Target, the glycolipid-binding domain-containing protein from Brevibacillus: MLPTNVIWKPTAGVGYEHLRIREGSNRIHVNSMVIGRLDDATLTRIQYEMVLDSNWVTREVSMGIMGEEGALHLSSDGKGNWTNETGEPISELFGCIDIDISCTPFTNTLPIRRLSYTQLEPQYIQVAYFSAHELTYRQVQQQYTLLESKGDSSVYRYLAGTFMENITVDSNGLVLIYPELFLREQL

Starting nanobody, numbered sequentially along its chain: QVQLVESGGGLVQAGGSLRLSCAASESTLRINAMGWFRQAPGPEREFVATITLSSGSTYYRNSVKGRFTISRDNAKNTVYLQMNNMKPEDTAVYYCAANVLEGNQRLVGDLYWGQGTQVTVSS

Predicted complex (target, then binder):
Amino acid sequence: MLPTNVIWKPTAGVGYEHLRIREGSNRIHVNSMVIGRLDDATLTRIQYEMVLDSNWVTREVSMGIMGEEGALHLSSDGKGNWTNETGEPISELFGCIDIDISCTPFTNTLPIRRLSYTQLEPQYIQVAYFSAHELTYRQVQQQYTLLESKGDSSVYRYLAGTFMENITVDSNGLVLIYPELFLREQL
Amino acid sequence: QVQLVESGGGLVQAGGSLRLSCAASESTLRINAMGWFRQAPGPEREFVATITLSSGSTYYRNSVKGRFTISRDNAKNTVYLQMNNMKPEDTAVYYCAANVLEGNQRLVGDLYWGQGTQVTVSS
């Protein structure tokens, strides 16, 4: 059962995320509010929204800082072609299927649910990486490896550049434990 | 801007040991992971080892497991690569690399690179 509400908090410092998931017949709608410090001591409120298809492929993403002008609105055909809000191609994101948003562990779920994993065999992906603080994006290469499954949870190794962590997810692929960064709250 | 300074490279005989270090300059952005890549003539830079500074989690290229050990000194923003039982195929320019954390949320930003240090293993 996919939860309607998910809460994450940072393991240290001030912050909170409230994610809402609404599952339709052929679309998954995600709306989230993130409170935290993004680049120093400044507290910030970020809202993001996503539309996924039934295969957990990203079709739309929008984000902005509450109370400030400026926002990102991007669309994808699910085949690596990205367009901005005026329909212009974004060639620098060509080939990216999943996104990764800097302020949340939710987007780690996307490749976990979309791809098929054989234990200990890495999956290599290119993601559209979004800096929520700067409202910018670029292509980033990442690896996900299923390390183990234990009933209602699984552990995946996430590697990007020099950053590596073993992420614990629930049976839906939603993050339970992101070591030293995020913990899922029980509701 | 993060600056990375490698040291400890040089010439070593096969079977010997060498220890690299990489010190990162302080910046307004916090470094969340550091590691080592290497480049021999021809191929692109290849991954060697990494350590996530907050958790201490490590990951190694298979060919160096058991011979190389990465470690950290978070107080100095410094990582070390202890290279034991070295082989001629370990000969390369070794590059330190770092990922930067934005705020108190997890971010995997750009890699920052050092200028490299030569390691040569003689037979």

All structures and binding effects here are computed, not measured, and may be mistaken.

## Design 1: Q105W

Binder Gln105, in CDR3, rests against target Cys103. What does Q105W do?

Prediction: Computed binding is essentially unchanged, and the starting sequence remains the working design. Tryptophan also reaches target Gly36, Leu38, Ile46 and Ser102, but the broader contact brings no evident benefit.

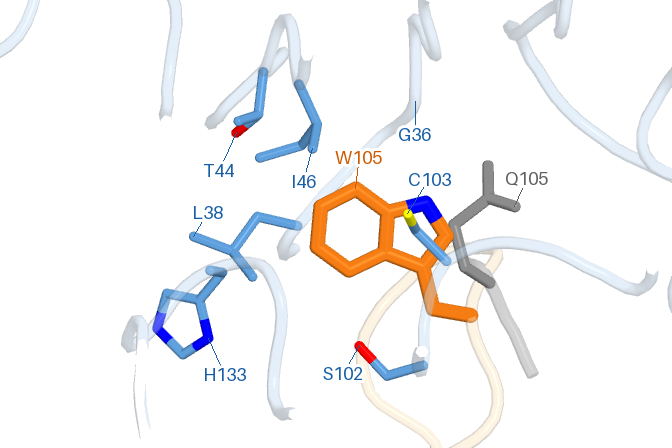
Q105W near target Leu38 and Cys103, with the old side chain gray, the new one orange and target residues blue. These views use one predicted model apiece and draw its polar contacts as dashes; some don't hold up in repeat predictions, and the text doesn't count them.

## Design 2: S55A, Y59G, E102R

In CDR2, binder Ser55 hydrogen-bonds to target Glu165, and binder Tyr59 lies against target Arg157, Leu159 and Met164. CDR3's Glu102 hydrogen-bonds to target Ser131. How do S55A, Y59G and E102R fare together?

Prediction: They are predicted to destabilize the complex and are dropped. Ala55 has no lasting contact, Gly59 only grazes Met164, and Arg102 meets target Asp39. Losing the aromatic ring and hydrogen bonds probably hurts, though no mutation is tested alone.

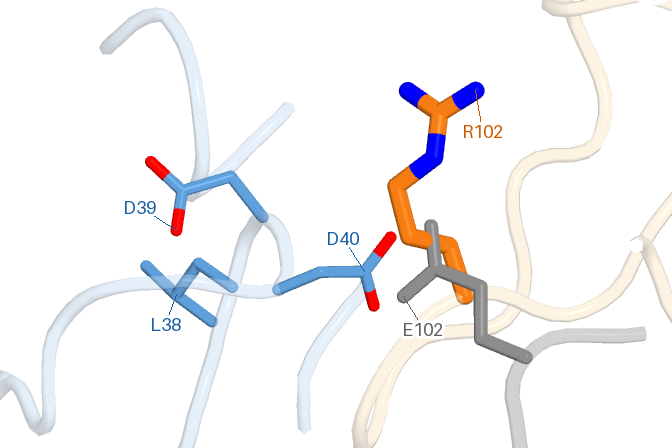
E102R near target Leu38, Asp39 and Asp40, with the old binder overlaid on the new pose.

## Design 3: N32H

Binder Asn32, in CDR1, touches target Phe163. What follows from N32H?

Prediction: Predicted affinity rises, and N32H joins the working design. His32 still touches Phe163 and adds packing and a hydrogen bond with target Glu165. Its polar ring plausibly suits this pairing of aromatic and acidic neighbors.

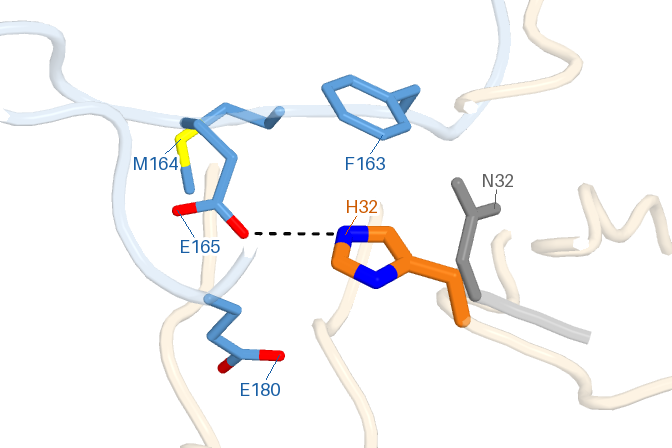
N32H beside target Phe163 and Glu165.

## Design 4: T50Q

Binder Thr50, in CDR2, sits against target Thr162 and hydrogen-bonds to its backbone. Does the longer side chain of T50Q matter?

Prediction: Predicted affinity holds level, so Thr50 stays. Glutamine shifts both interactions to target Met164, apparently an even trade.

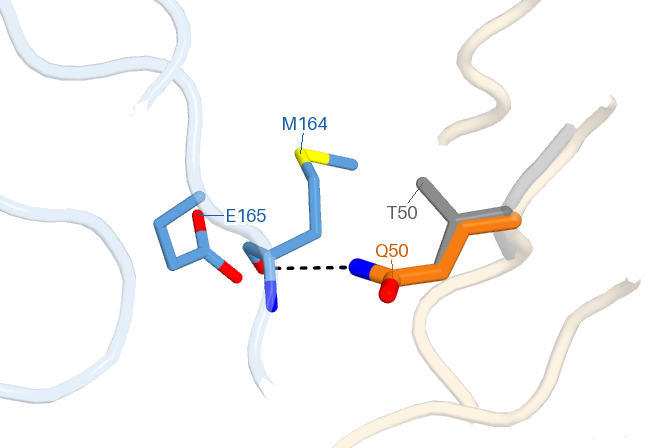
T50Q near target Met164 and Glu165, with the old binder overlaid on the new pose.

## Design 5: Q105R

In the working design, binder Gln105 contacts target Leu38, Ser102 and Cys103, hydrogen-bonding to Ser102 and the target backbone at Leu38 and His133. How does Q105R compare?

Prediction: Computed binding hardly moves, and Gln105 remains. Arginine keeps the packing and the Leu38 bond, and replaces the other bonds with one to target Ser131. Given the tryptophan result, this position seems tolerant of large side chains.

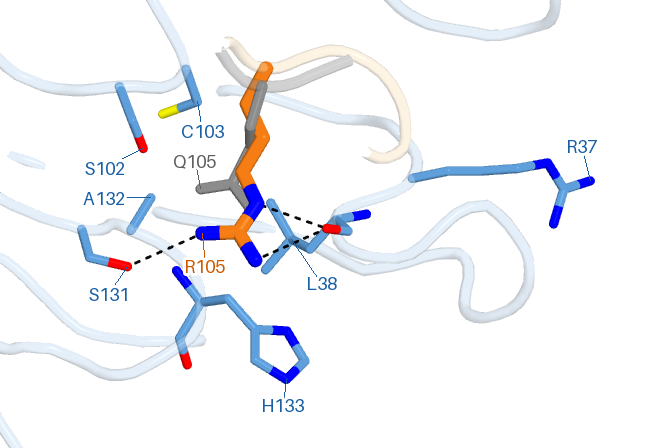
Q105R among target Leu38, Ser102, Ser131 and His133.

## Design 6: Y59R, R106T, D110G

Binder Tyr59 has its earlier packing plus a hydrogen bond to target Gln143. CDR3's Arg106 forms a salt bridge with target Asp100, bonds to the nearby backbone, and contacts target Phe163, Tyr178 and Leu181. Binder Asp110 pairs with target Arg138. What happens with Y59R, R106T and D110G?

Prediction: Predicted affinity falls sharply, and the mutations are discarded. The binder cannot be placed reliably, so its new contacts are unknown. Removing both salt bridges is a plausible cause, but losing tyrosine may contribute too.

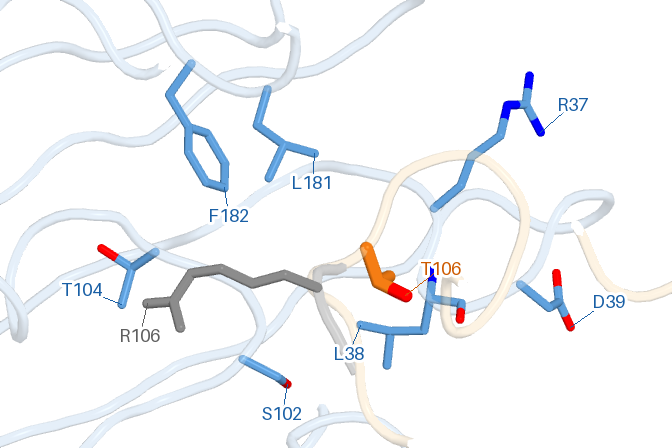
R106T near target Ser102, Thr104 and Leu181, with the variant overlaid on the earlier design's pose.

## Design 7: A33I

Binder Ala33, in CDR1, rests on target Thr162. What is the effect of A33I?

Prediction: It is predicted to destabilize the complex greatly and is not kept. Isoleucine contacts target Phe163 and Met164 instead, and binder Thr50 loses its hold on Thr162. The branched side chain probably crowds this spot and shifts the interface.

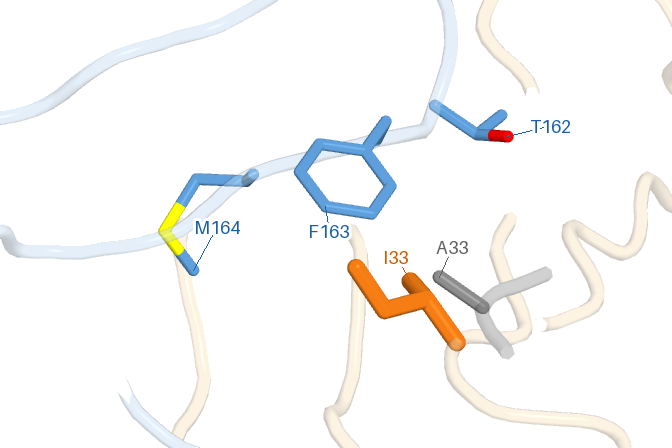
A33I beside target Thr162, Phe163 and Met164.

## Design 8: T52S

Binder Thr52, in CDR2, hydrogen-bonds to the backbone of target Met164. T52S keeps the hydroxyl and removes a methyl group. What results?

Prediction: Computed binding goes down, so Thr52 stays. Serine bonds to target Glu165 instead, suggesting that the methyl helps aim the hydroxyl at the backbone.

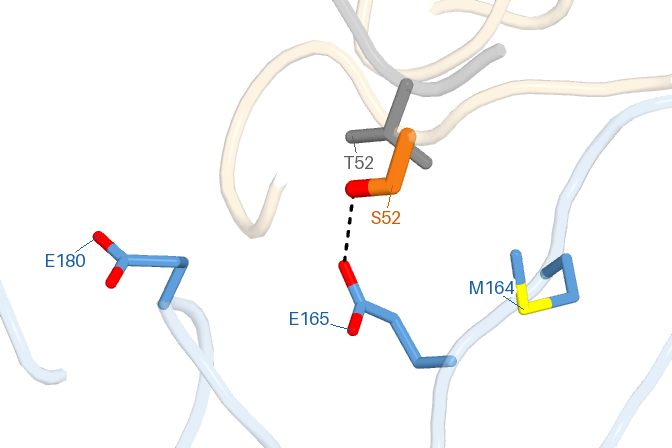
T52S near target Met164 and Glu165.

## Design 9: A33S

Binder Ala33 still lies against target Thr162. How does A33S fare?

Prediction: This mutation is predicted to stabilize the complex and enters the working design. Ser33 keeps the packing and hydrogen-bonds to the target's Thr162 side chain and the backbone of Thr162 and Phe163. Unlike isoleucine, serine seems small enough to fit while satisfying nearby polar groups.

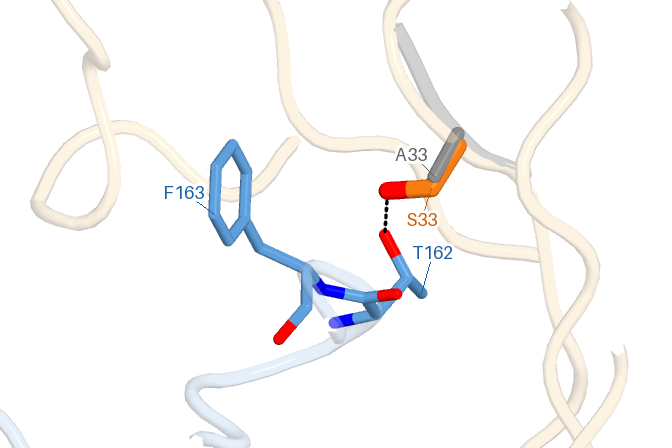
A33S beside target Thr162 and Phe163.

## Design 10: G35L

Binder Gly35, in CDR1, only brushes target Thr162. What does adding a side chain with G35L do?

Prediction: Predicted affinity is lower, and Gly35 is retained. Leucine makes no better contact, while binder Ser33 loses hydrogen bonds to Thr162. The bulk may disturb neighboring residues.

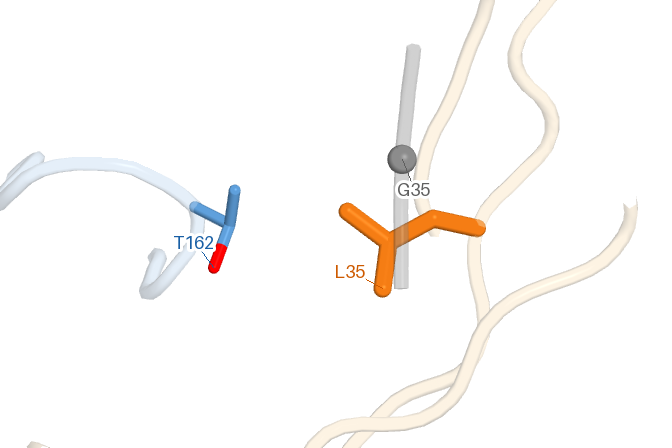
G35L near target Thr162.

## Design 11: S55D

Binder Ser55 now has only slight contact with target Glu180. Does the negative charge of S55D matter?

Prediction: Computed binding stays about the same, as Ser55 does in the working design. Aspartate finds no steady partner, so this position is probably peripheral.

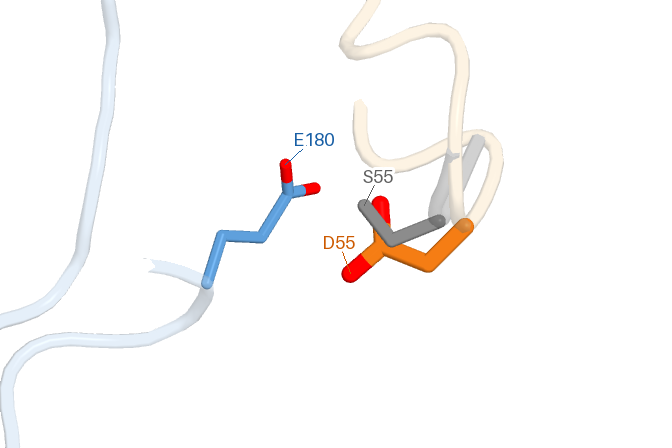
S55D near target Glu180.

## Design 12: L111V

Binder Leu111, in CDR3, leans on target Gly161. What comes of shortening it with L111V?

Prediction: There is little change in predicted affinity, and Leu111 is kept. Valine scarcely reaches Gly161, suggesting that this contact contributes little.

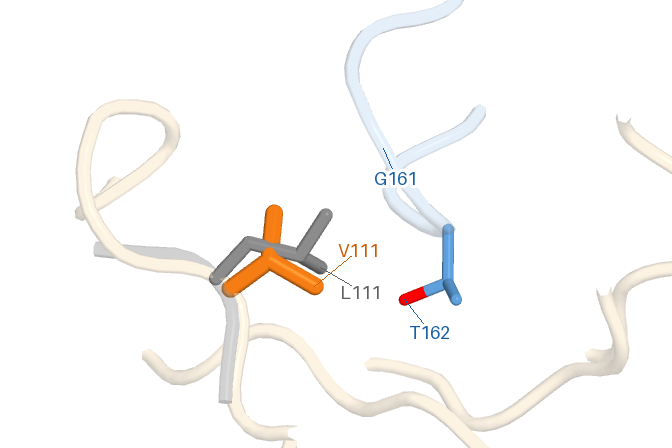
L111V near target Gly161 and Thr162.

## Design 13: S54T

Binder Ser54, in CDR2, hydrogen-bonds to target Glu180. How does S54T compare?

Prediction: The complex is predicted to be about as stable, so Ser54 remains. Threonine preserves the bond and adds packing against Glu180; the hydroxyl common to both is probably sufficient.

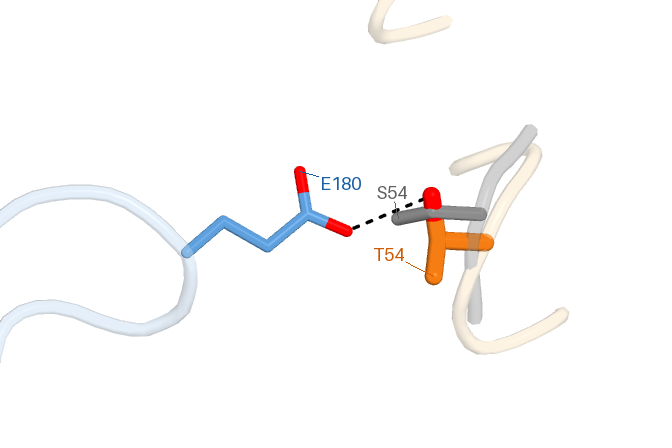
S54T beside target Glu180.

## Design 14: M34Y

Binder Met34, in CDR1, makes marginal contact with target Thr162. What does M34Y bring?

Prediction: Computed binding is much the same, and the mutation is set aside. Tyrosine also just skims Thr162, perhaps because this side chain faces into the nanobody.

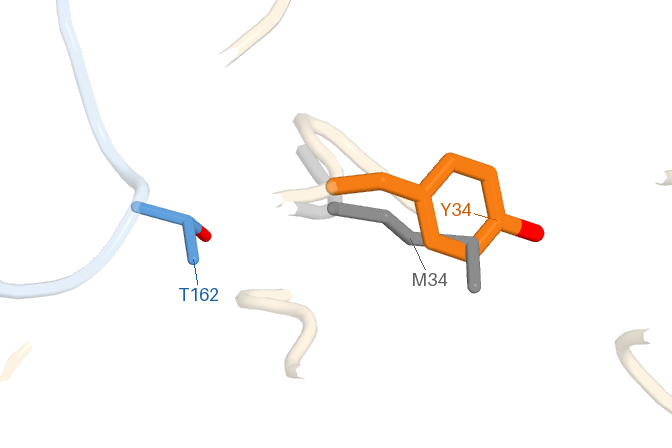
M34Y near target Thr162.

## Design 15: V100G, L101I, E102L

In the binder's CDR3, Val100 has no steady target contact, Leu101 touches target Leu181, and Glu102 grazes target Arg37 and Leu38. What do V100G, L101I and E102L do together?

Prediction: Computed binding goes up, and all three join the working design. Gly100 brushes target Phe163, Ile101 contacts both Phe163 and Leu181, and Leu102 settles against target Leu38, Asp39 and His133. Better nonpolar packing, perhaps eased by a flexible glycine, could explain the gain, but the individual contributions cannot be separated.

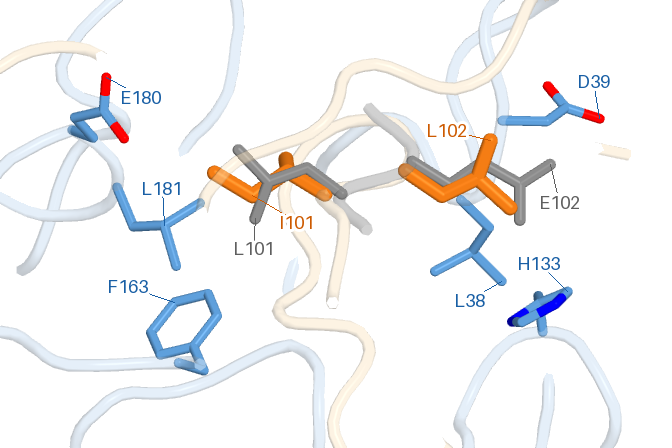
E102L and L101I among target Leu38, Asp39, His133, Phe163 and Leu181.

## The resulting design

Design 15 is the best overall, carrying N32H, A33S, V100G, L101I and E102L. Its predicted affinity is far higher than the starting nanobody's, and its interface is modelled with confidence.

Final sequence: QVQLVESGGGLVQAGGSLRLSCAASESTLRIHSMGWFRQAPGPEREFVATITLSSGSTYYRNSVKGRFTISRDNAKNTVYLQMNNMKPEDTAVYYCAANGILGNQRLVGDLYWGQGTQVTVSS

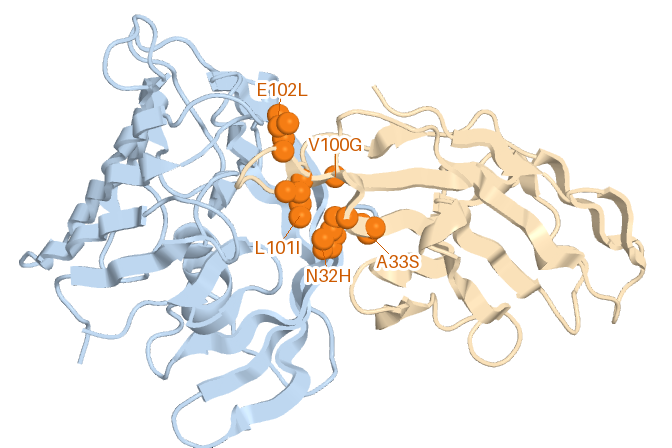
The final complex, with the target pale blue, the binder pale orange and side chains that differ from the start as orange spheres.

## What this target wants

The predictions favor closely fitting hydrogen-bond partners along target Thr162 to Glu165: a polar ring at binder position 32, a small hydroxyl side chain at 33, and threonine at 52. Binder Thr50 and the unmutated Asn99 also bond to this stretch.

They also favor keeping binder Arg106 and Asp110 opposite target Asp100 and Arg138, and aromatic binder Tyr59 against target Leu159 and Met164, although these were changed only in combinations. Glycine followed by two aliphatic residues at binder positions 100 to 102 is favored as a set.

The predictions argue against bulk at binder positions 33 and 35, and against trimming Thr52 to serine. The single mutations tried at 34, 50, 54, 55, 105 and 111 leave computed binding about level, even where they add contact.